# Reshaping a minibinder against the exodeoxyribonuclease 7 small subunit

The surface covered by this minibinder lay along the helices of the bacterial exodeoxyribonuclease 7 small subunit. It combined hydrophobic leucines, valines and phenylalanines with charged side chains, most of them glutamates. The 94-residue binder met it with its first and second helices.

Target sequence: MAGTSAAGSRVRFEDALRDLEETVQRLESGELSLEDALAAFERGVGLVRVLNEKLAEVEQRVEVLMRDSQGRLRTRPLDAESE

Starting binder sequence: DEEEEEKEKRMTELALEAEELAADLLKKLRKIGSEDSKRLARAVRRLLRAAAFLGEEIKRRVRAVKRGPGEETEDEREERRRRREEEEEEEEEE

Co-folded model of the target and the binder:
């Protein structure tokens, strides 16, 4: 499964962030049973994981664009053993 | 009984993962500085705080299971003693 778009990533990021905020509110409300609270926390951790992955994607894209503007493509595009 | 210990083990694993992810995420958010990054940082900190409360509740349940019906910690014995004193005071006031 390949194919990622910047627009799609942004929409999913905002959805995940909103979902995380809602999950946290439920945990803080004190209305959840212990078992439901553990499940909500597990979901919250999963959302943080997704958000961290999306931020890593954005950070990598910014670094690539900055290298292109500096004209140093010959040293990084291989990523493999450059020597 | 084993079920409660498994919940504590699961909670510990989740809390460790959450702390690692939070450290990575907060470092990235510091570079970005957007409003969304501030919202996310706040949500992550709140999640970790909720985890601490949940972890303490699970630990309390595990301790109760391990002791069995006839065993008490010193803290529980002191608390039960205080409750008895309160109940006796109420009965005398009647």
């Amino acid at each position: 499964m390949a194919g990622t778009s910047a627009a799609g990533s942004r929409v999913r990021f905002e959805d995940a962030l909103r979902d995380l905020e809602e999950t946290v509110q439920r945990l803080e409300s004190g209305e959840l049973s212990l078992e439901d609270a553990l499940a909500a926390f597990e979901r919250g951790v999963g959302l943080v994981r997704v958000l961290n992955e999306k931020l890593a994607e954005v950070e990598q894209r910014v670094e690539v664009l900055m290298r292109d503007s500096q004209g140093r493509l010959r040293t990084r595009p291989l990523d493999a053993e450059s020597e | 009984d084993e079920e409660e210990e498994e919940k504590e083990k699961r909670m510990t694993e989740l809390a460790l993962e959450a702390e690692e992810l939070a450290a990575d995420l907060l470092k990235k958010l510091r570079k970005i500085g957007s409003e969304d990054s501030k919202r996310l940082a706040r949500a992550v900190r709140r999640l970790l705080r909720a985890a601490a409360f949940l972890g303490e509740e699970i630990k309390r349940r595990v301790r109760a299971v391990k002791r069995g019906p006839g065993e008490e910690t010193e803290d529980e014995r002191e608390e039960r003693r205080r409750r008895r004193e309160e109940e006796e005071e109420e009965e005398e006031e009647e």

Every structure and outcome described here was predicted computationally, and binding was never measured. A script chose the mutations, always in the binder, and each variant was built on and compared with the working design, the best one found up to that point.

## 1. Glu17Asp and Arg61Phe

Binder Glu17, in the first helix, rested against target Val45 and formed a salt bridge with target Arg49. Binder Arg61, in the second helix, touched target Leu34. The variant ranked worse and was dropped.

The shorter aspartate only grazed Arg49, while the phenylalanine still reached Leu34. Binder Leu14 and Glu57 also lost contact with target Val45 and Leu34, respectively. This general loosening may explain the result, but neither mutation was isolated.

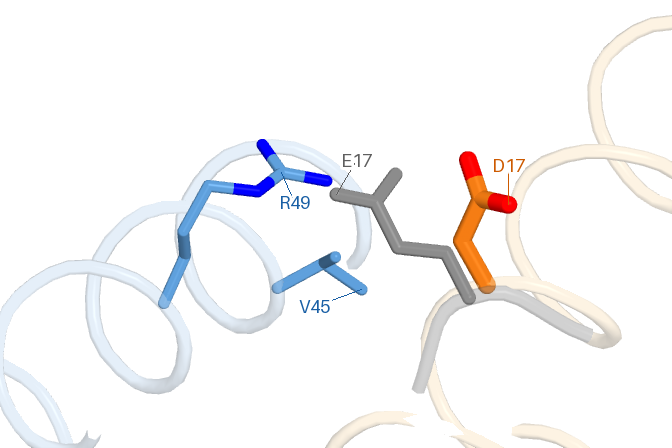
Glu17Asp beside target Val45 and Arg49, with the old side chain in gray, the new one in orange and target residues in blue. Each close-up shows one of several predicted models, with close polar atoms joined by dashes; some don't hold up in repeat predictions, and the text doesn't count them.

## 2. Arg10Tyr, Leu29Lys, Lys31His and Ala43His

Binder Arg10 and Lys31 formed salt bridges with target Glu42 and Glu59, while binder Leu29 and Ala43 touched target Leu55 and Leu20, respectively. Predicted affinity decreased sharply, and the variant was discarded.

The binder could not be placed reliably, so its new contacts were unknown. Removing charge pairs while introducing polar groups beside target leucines was a plausible cause.

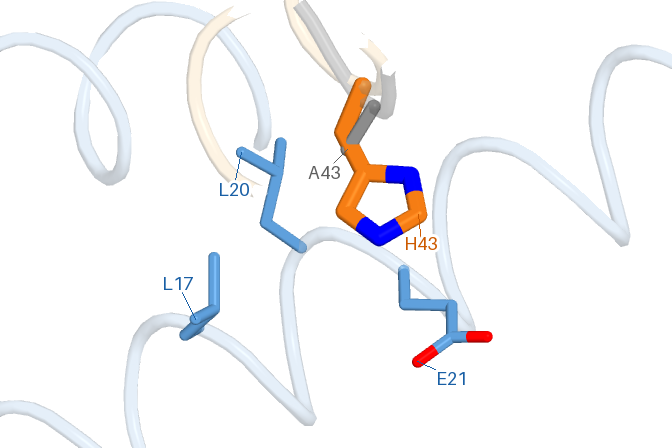
Ala43His with target Leu17, Leu20 and Glu21.

## 3. Leu25Ile and Leu54Ile

In the first helix, binder Leu25 lay against target Asn52 and Leu55. In the second, binder Leu54 met target Leu34, Ala37, Leu38 and Phe41. The variant ranked about the same, so the leucines stayed.

Ile25 kept its partners, Ile54 retained only Ala37 and Phe41, and binder Leu40 gained target Leu55. Isoleucine has the size and hydrophobicity of leucine with different branching, which probably made the exchange tolerable.

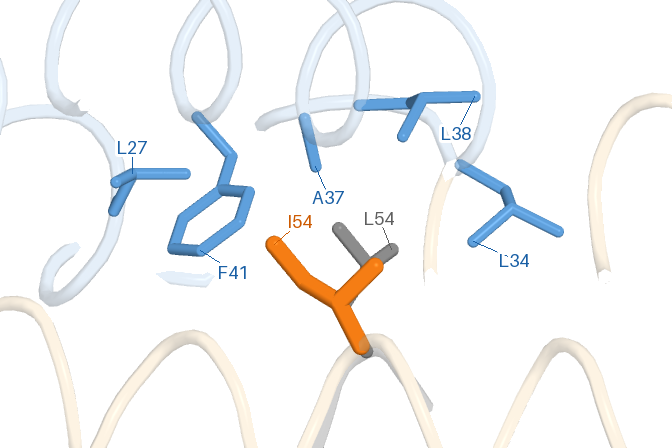
Leu54Ile among target Leu34, Ala37, Leu38 and Phe41.

## 4. Ala50Asn and Ala51Glu

These neighboring alanines in the binder's second helix touched target Leu27 and Phe41, respectively. Predicted binding was essentially unchanged, and neither mutation was kept.

Both new side chains held the same partners, although binder Leu14 lost target Val45. Their polar ends may have remained accessible to water, limiting the cost of lying beside hydrophobic residues.

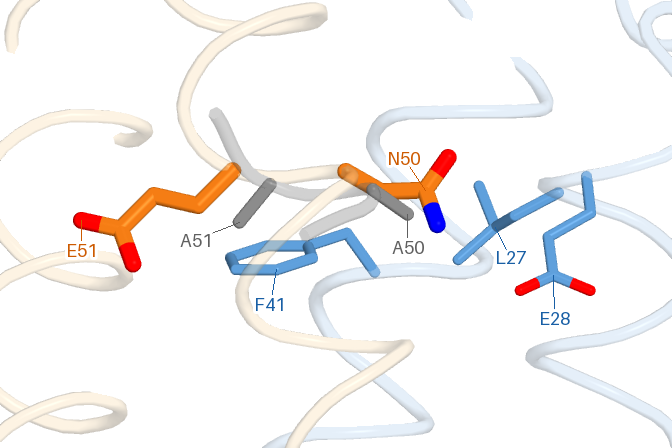
Ala50Asn and Ala51Glu near target Leu27, Glu28 and Phe41.

## 5. Arg39Ile and Arg46Glu

In the second helix, binder Arg39 touched target Leu17 and paired with target Glu21. Binder Arg46 lay along target Val24 and Glu28, forming a salt bridge with the latter. The result was a large predicted loss, and the arginines were retained.

No dependable model of the complex emerged. The likely problem was electrostatic, since the mutations removed positive charges facing an acidic helix and introduced a negative one.

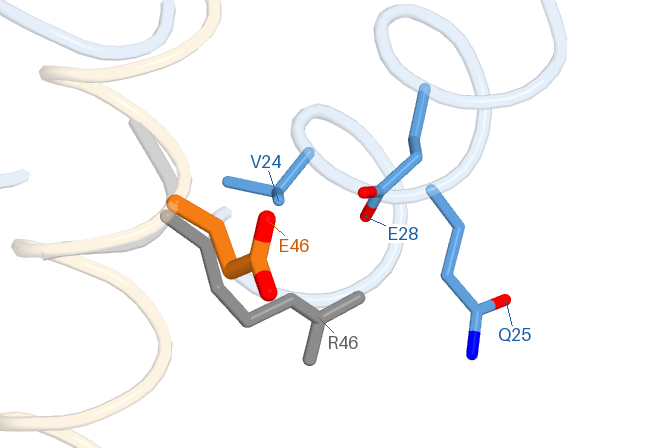
Arg46Glu with target Val24, Gln25 and Glu28.

## 6. Leu47Phe and Ala51Gly

Binder Leu47 sat in the second helix against target Val24, Phe41 and Gly44. One turn along, binder Ala51 also touched Phe41. The variant ranked better and became the working design.

Phe47 kept the leucine's partners and added target Leu20, Leu27, Val45 and Val48, while Gly51 hardly reached Phe41. Among smaller shifts, binder Ala18 came against Phe41. The aromatic ring probably filled the hydrophobic groove between the target helices more completely. Glycine may have made room for this arrangement, but the contributions were not separated.

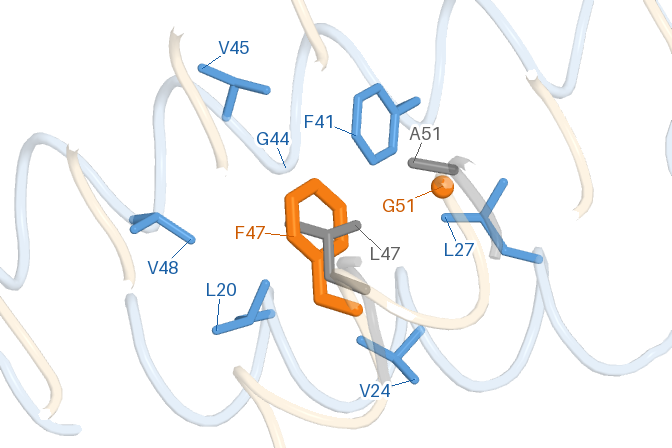
Leu47Phe and Ala51Gly with target Leu20, Val24, Leu27, Phe41, Gly44, Val45 and Val48.

## 7. Asp36Leu and Leu40Gln

Early in the second helix, binder Asp36 lay near the similarly charged target Glu14, and binder Leu40 nestled among target Phe13, Leu17 and Leu51. This pair was predicted to diminish binding greatly and was rejected.

Leu36 reached Phe13, and Gln40 kept the leucine's neighbors. Proximity alone does not make a contact favorable, however. Burying a polar amide in that hydrophobic cluster may have cost more than relieving the charge repulsion returned.

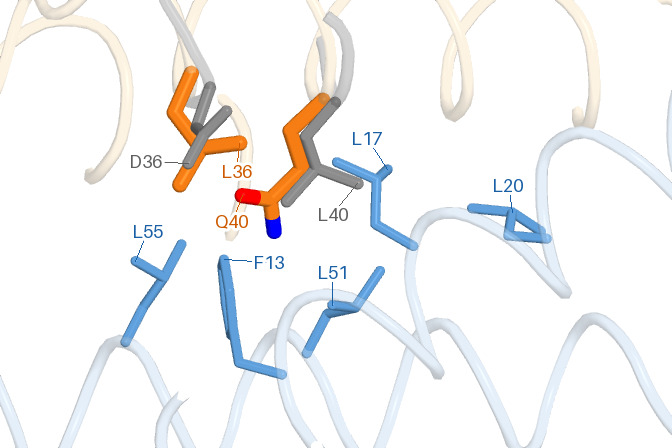
Leu40Gln and Asp36Leu near target Phe13, Leu17 and Leu51.

## 8. Leu25Ile, Leu54Ile, Lys59Arg and Arg61Asn

Binder Leu25 now touched target Leu51, Asn52 and Leu55, and binder Leu54 touched target Ala37 and Phe41. Binder Arg61 met target Leu34, whereas binder Lys59 had no consistent partner. The ranking hardly moved, and the working design stood.

Ile25 traded Leu51 for target Val48, Ile54 kept its contacts, Arg59 stayed unengaged and Asn61 withdrew to the fringe of Leu34. Binder Lys7 lost its salt bridge to target Glu35, suggesting that this pairing was dispensable.

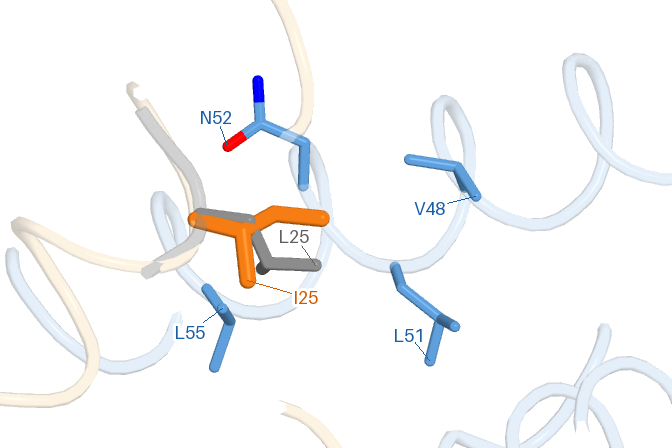
Leu25Ile beside target Val48, Leu51, Asn52 and Leu55.

## 9. Leu25Asn and Leu40Lys

These binder leucines approached target Leu51 from different helices, with Leu25 also meeting target Asn52 and Leu55, and Leu40 meeting target Phe13 and Leu17. The variant was expected to be a much weaker binder and was set aside.

Asn25 exchanged its packing for a hydrogen bond to the backbone of target Val48. Lys40 lost Leu51, and binder Ala43 lost target Leu20. Even with a new salt bridge from binder Lys31 to target Glu63, polar interactions apparently could not replace the hydrophobic cover.

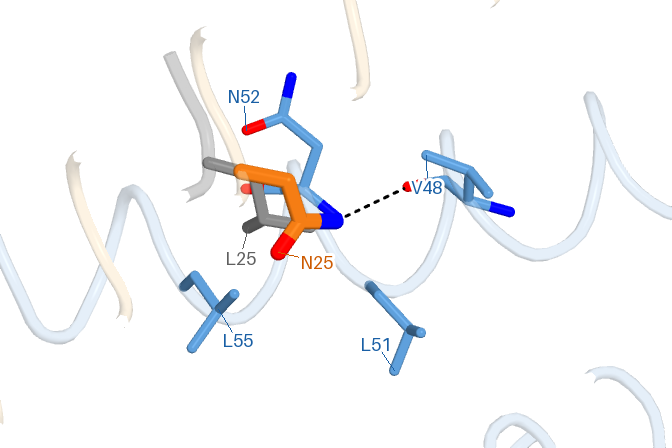
Leu25Asn near target Val48, Leu51, Asn52 and Leu55, with the old binder superimposed on the new pose.

## 10. Leu14Ala, Leu21Asn, Glu57Asp and Arg61Gln

In the first helix, binder Leu14 contacted target Phe41, Glu42 and Val45, and binder Leu21 contacted target Arg49. Binder Glu57 and Arg61 both met target Leu34. Predicted affinity held roughly steady, and the mutations were not adopted.

Ala14 retained only Phe41 and Asp57 scarcely reached Leu34, while Asn21 and Gln61 kept their partners. The contacts given up seemed to contribute little.

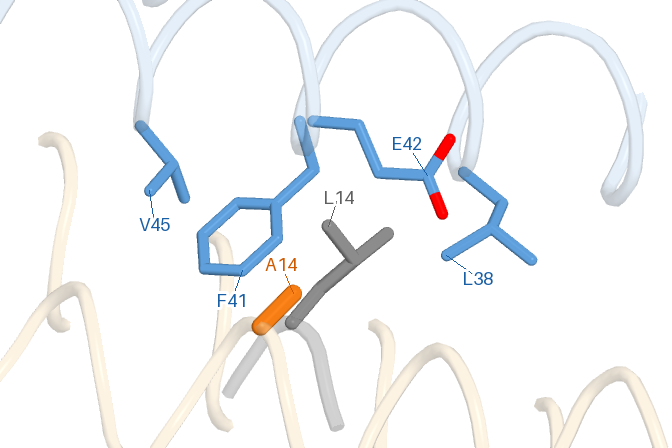
Leu14Ala with target Leu38, Phe41, Glu42 and Val45.

## 11. Glu17Tyr and Leu21Tyr

Binder Glu17 touched target Val45 and paired with target Arg49, which binder Leu21 also contacted from a turn away. There was no clear predicted gain or loss, so the working design remained.

Tyr21 lay against Arg49, while Tyr17 gave up the salt bridge and only brushed Val45. That bridge therefore appeared nonessential, at least with these tyrosines present, and its loss alone was unlikely to explain variant 1.

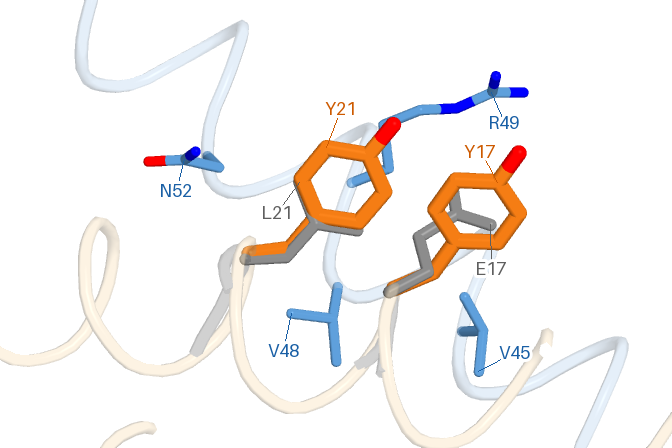
Leu21Tyr and Glu17Tyr beside target Val45, Val48, Arg49 and Asn52.

## 12. Ala18Ile and Phe47Trp

Binder Ala18 touched target Phe41 from the first helix, beside the groove occupied by binder Phe47. The variant ranked far worse and was abandoned.

Ile18 added target Val45, and Trp47 kept the groove contacts except target Leu27. Binder Met11 and Glu17 lost their packing against target Leu38 and Val45, respectively, although binder Leu54 gained Leu38. Enlarging both side chains may have overfilled an already snug region.

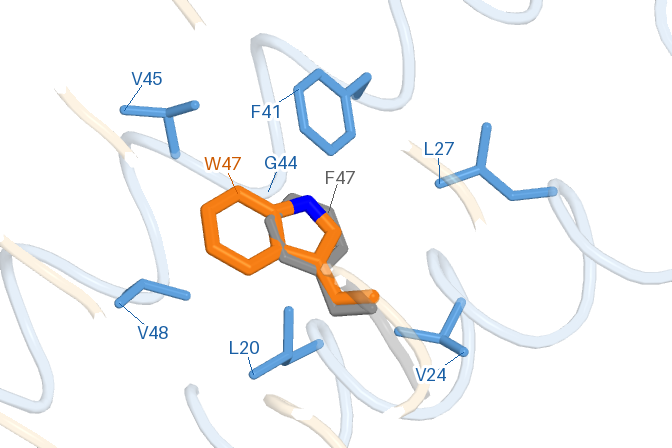
Phe47Trp among target Leu20, Val24, Leu27, Phe41 and Val48.

## 13. Ala18Ser, Lys28Glu, Leu54Phe and Arg61Phe

Binder Lys28 hydrogen-bonded to target Asn52 and lay across target Leu55 and Ala56. Binder Ala18 and Leu54 shared target Phe41, Leu54 also met target Ala37, and binder Arg61 touched target Leu34. A steep predicted loss ruled the variant out.

Its position on the target was too uncertain to reveal contacts. Reversing a charge near target Glu59 or adding bulk near Phe41 could each have contributed.

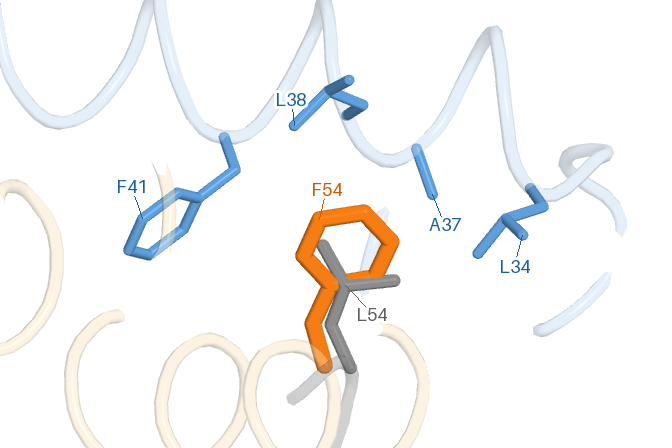
Leu54Phe with target Leu34, Ala37, Leu38 and Phe41.

## 14. Glu4Leu, Ile32Phe, Glu78Lys and Arg80Ile

Binder Glu4 sat close to another negative charge, target Glu35. Binder Ile32, in the loop after the first helix, skimmed target Leu55, while Glu78 and Arg80 in the binder's third helix had no lasting target contact. The combination was predicted to boost binding, and all four mutations entered the working design.

Phe32 settled against target Val58 and Glu59, and Leu4 lightly touched target Leu34. The third-helix positions stayed unengaged, and binder Leu54 lost target Phe41. Extending the interface from the loop and removing a repulsion were both plausible reasons, though neither was tested alone.

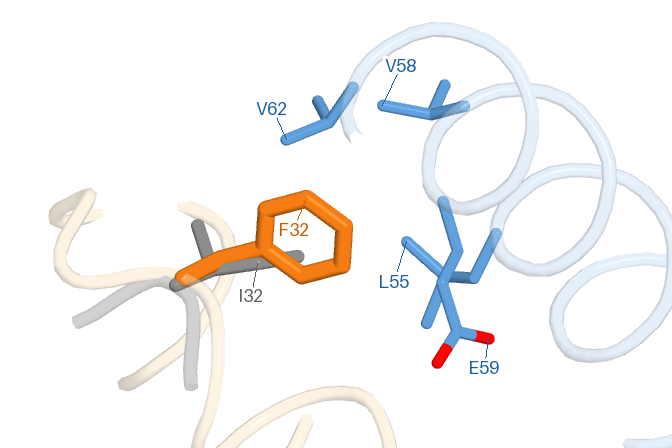
Ile32Phe near target Leu55, Val58, Glu59 and Val62.

## 15. Ala18Arg, Lys28Glu, Ala50Met and Leu54Tyr

Binder Ala18, Ala50 and Leu54 touched target Phe41, Leu27 and Ala37, respectively, and binder Lys28 still engaged target Asn52, Leu55 and Ala56. Predicted affinity decreased markedly, and nothing was carried forward.

Met50 and Tyr54 broadened their contacts, the tyrosine hydrogen-bonding to the backbone of Leu27. However, Glu28 lost the lysine's partners and lay near target Glu59, Arg18 shifted to target Val45, and binder Phe47 lost target Leu20. Repulsion and crowding around the groove probably outweighed the additions.

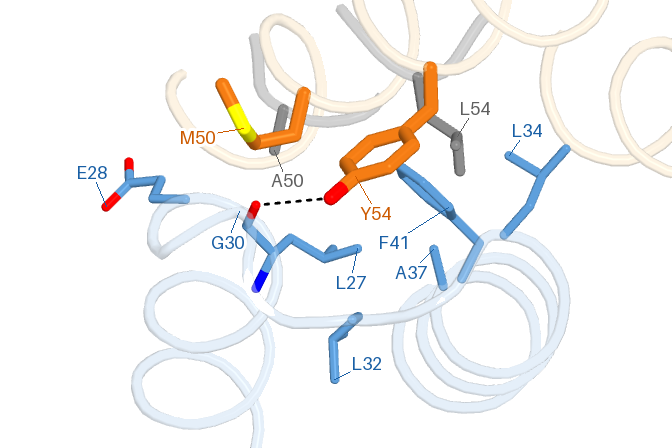
Leu54Tyr and Ala50Met with target Leu27, Glu28, Ala37 and Phe41.

## 16. Leu29Phe and Gly51Thr

Binder Leu29, late in the first helix, rested on target Leu55, and binder Gly51 was only just within reach of target Phe41. The variant ranked much worse and was not kept.

Phe29 added target Phe13 and Thr51 met Phe41, but binder Leu40 lost target Leu51. Either larger residue may have disturbed nearby packing. Position 51 had accepted glutamate in variant 4, but that was before Phe47 occupied the groove.

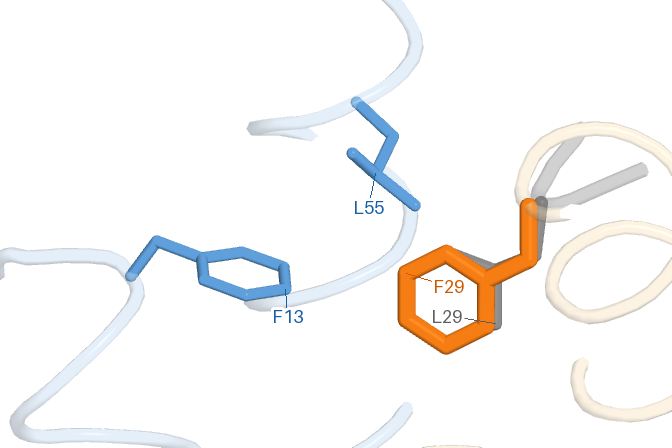
Leu29Phe beside target Phe13 and Leu55.

## 17. Ala15Leu and Leu25Ile

In the first helix, binder Ala15 made marginal contact with target Phe41, and binder Leu25 met target Leu51, Asn52 and Leu55. Predicted binding stayed about level, leaving the working design in place.

Leu15 engaged Phe41, and Ile25 again swapped Leu51 for target Val48. Binder Leu21 and Leu40 also picked up partners, so the added contacts alone did not account for the outcome.

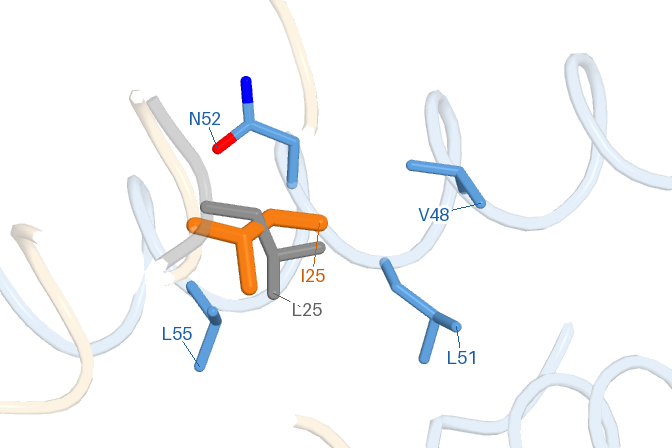
Leu25Ile with target Val48, Leu51, Asn52 and Leu55.

## 18. Ala15Ser, Glu17Leu, Leu21Ile and Leu40Phe

Binder Ala15 bordered target Phe41, binder Glu17 engaged target Val45 and Arg49, and binder Leu21 also met Arg49. Binder Leu40 sat among target Phe13, Leu17 and Leu51. Expected to be a weaker binder, the variant was dropped.

Ser15 stayed marginal, Leu17 of the binder lacked the salt bridge, and Ile21 added target Val48 and Asn52. Phe40 kept the same partners, while binder Ala18 lost Phe41. The ring at position 40 may have fitted less well than leucine, but the contacts identified no single cause.

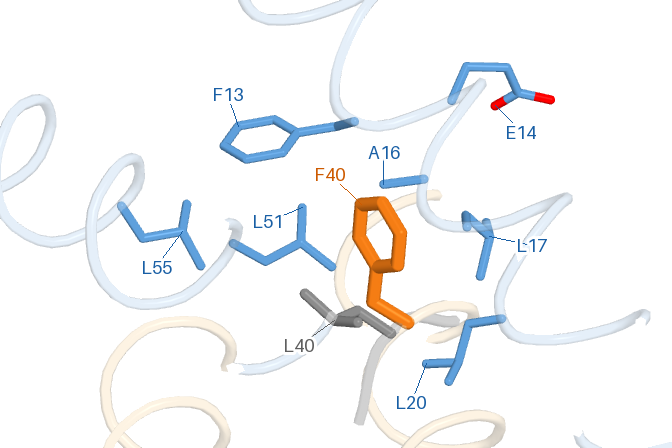
Leu40Phe among target Phe13, Leu17, Leu20, Leu51 and Leu55.

## 19. Lys7Asp, Ala18Trp, Leu21Trp and Arg46Tyr

Binder Lys7 lay against target Glu35 and Leu38, while binder Ala18 and Leu21 touched target Phe41 and Arg49, respectively. Binder Arg46 met target Val24 and paired with target Glu28. The predicted loss was large, and the variant was rejected.

Modelling gave no trustworthy arrangement of the two chains. Tryptophan in an alanine-sized space, a negative charge near Glu35 and removal of the Glu28 salt bridge were all possible causes.

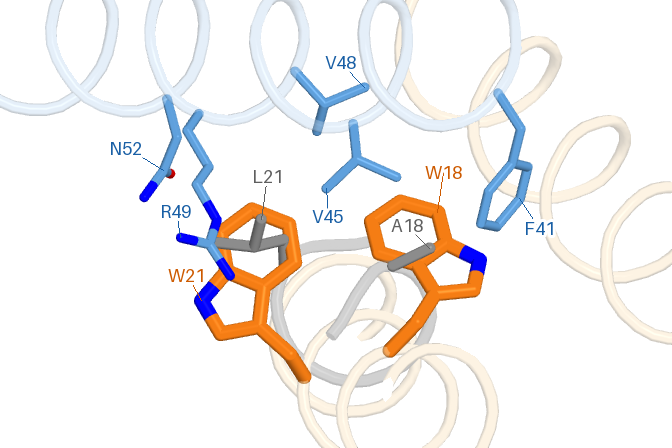
Leu21Trp and Ala18Trp near target Phe41, Val45, Val48, Arg49 and Asn52.

## The final design and what the predictions favored

Variant 14 was the best design overall and ranked far better than the start. It carried Leu47Phe and Ala51Gly together with Glu4Leu, Ile32Phe, Glu78Lys and Arg80Ile.

Final binder sequence: DEELEEKEKRMTELALEAEELAADLLKKLRKFGSEDSKRLARAVRRFLRAGAFLGEEIKRRVRAVKRGPGEETEDERKEIRRRREEEEEEEEEE

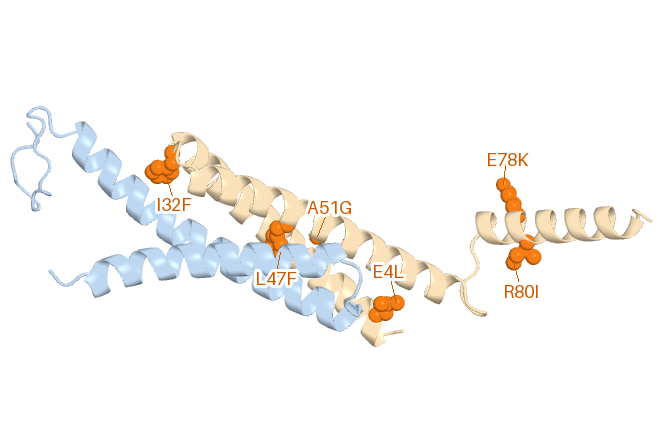
The final complex, with the target in pale blue, the binder in pale orange and side chains that differ from the start as orange spheres.

The predictions favored a closely fitted hydrophobic center. Binder Phe47, accompanied by Gly51, spanned the groove lined by target Leu20, Val24, Phe41 and Val48. Alanine at binder position 18, leucine at 29 and 40, and leucine or isoleucine at 25 and 54 suited the surrounding surface. A loop phenylalanine at 32, reaching target Val58, and an uncharged residue at 4 belonged to a favored combination.

Around that center, the predictions favored positive side chains facing target glutamates: binder Arg39 by target Glu14 and Glu21, Arg46 by target Glu28, Arg10 by target Glu42, and Lys28 and Lys31 toward target Glu59. Binder positions 14, 21 and 57 appeared more forgiving.

Because mutations always came in groups, these preferences remained inferences. The changes to avoid, according to the predictions, were polar residues at binder positions 25, 29 and 40, extra bulk at 18 or beyond phenylalanine at 47, and removal or reversal of the positive charges facing the target's acidic edges.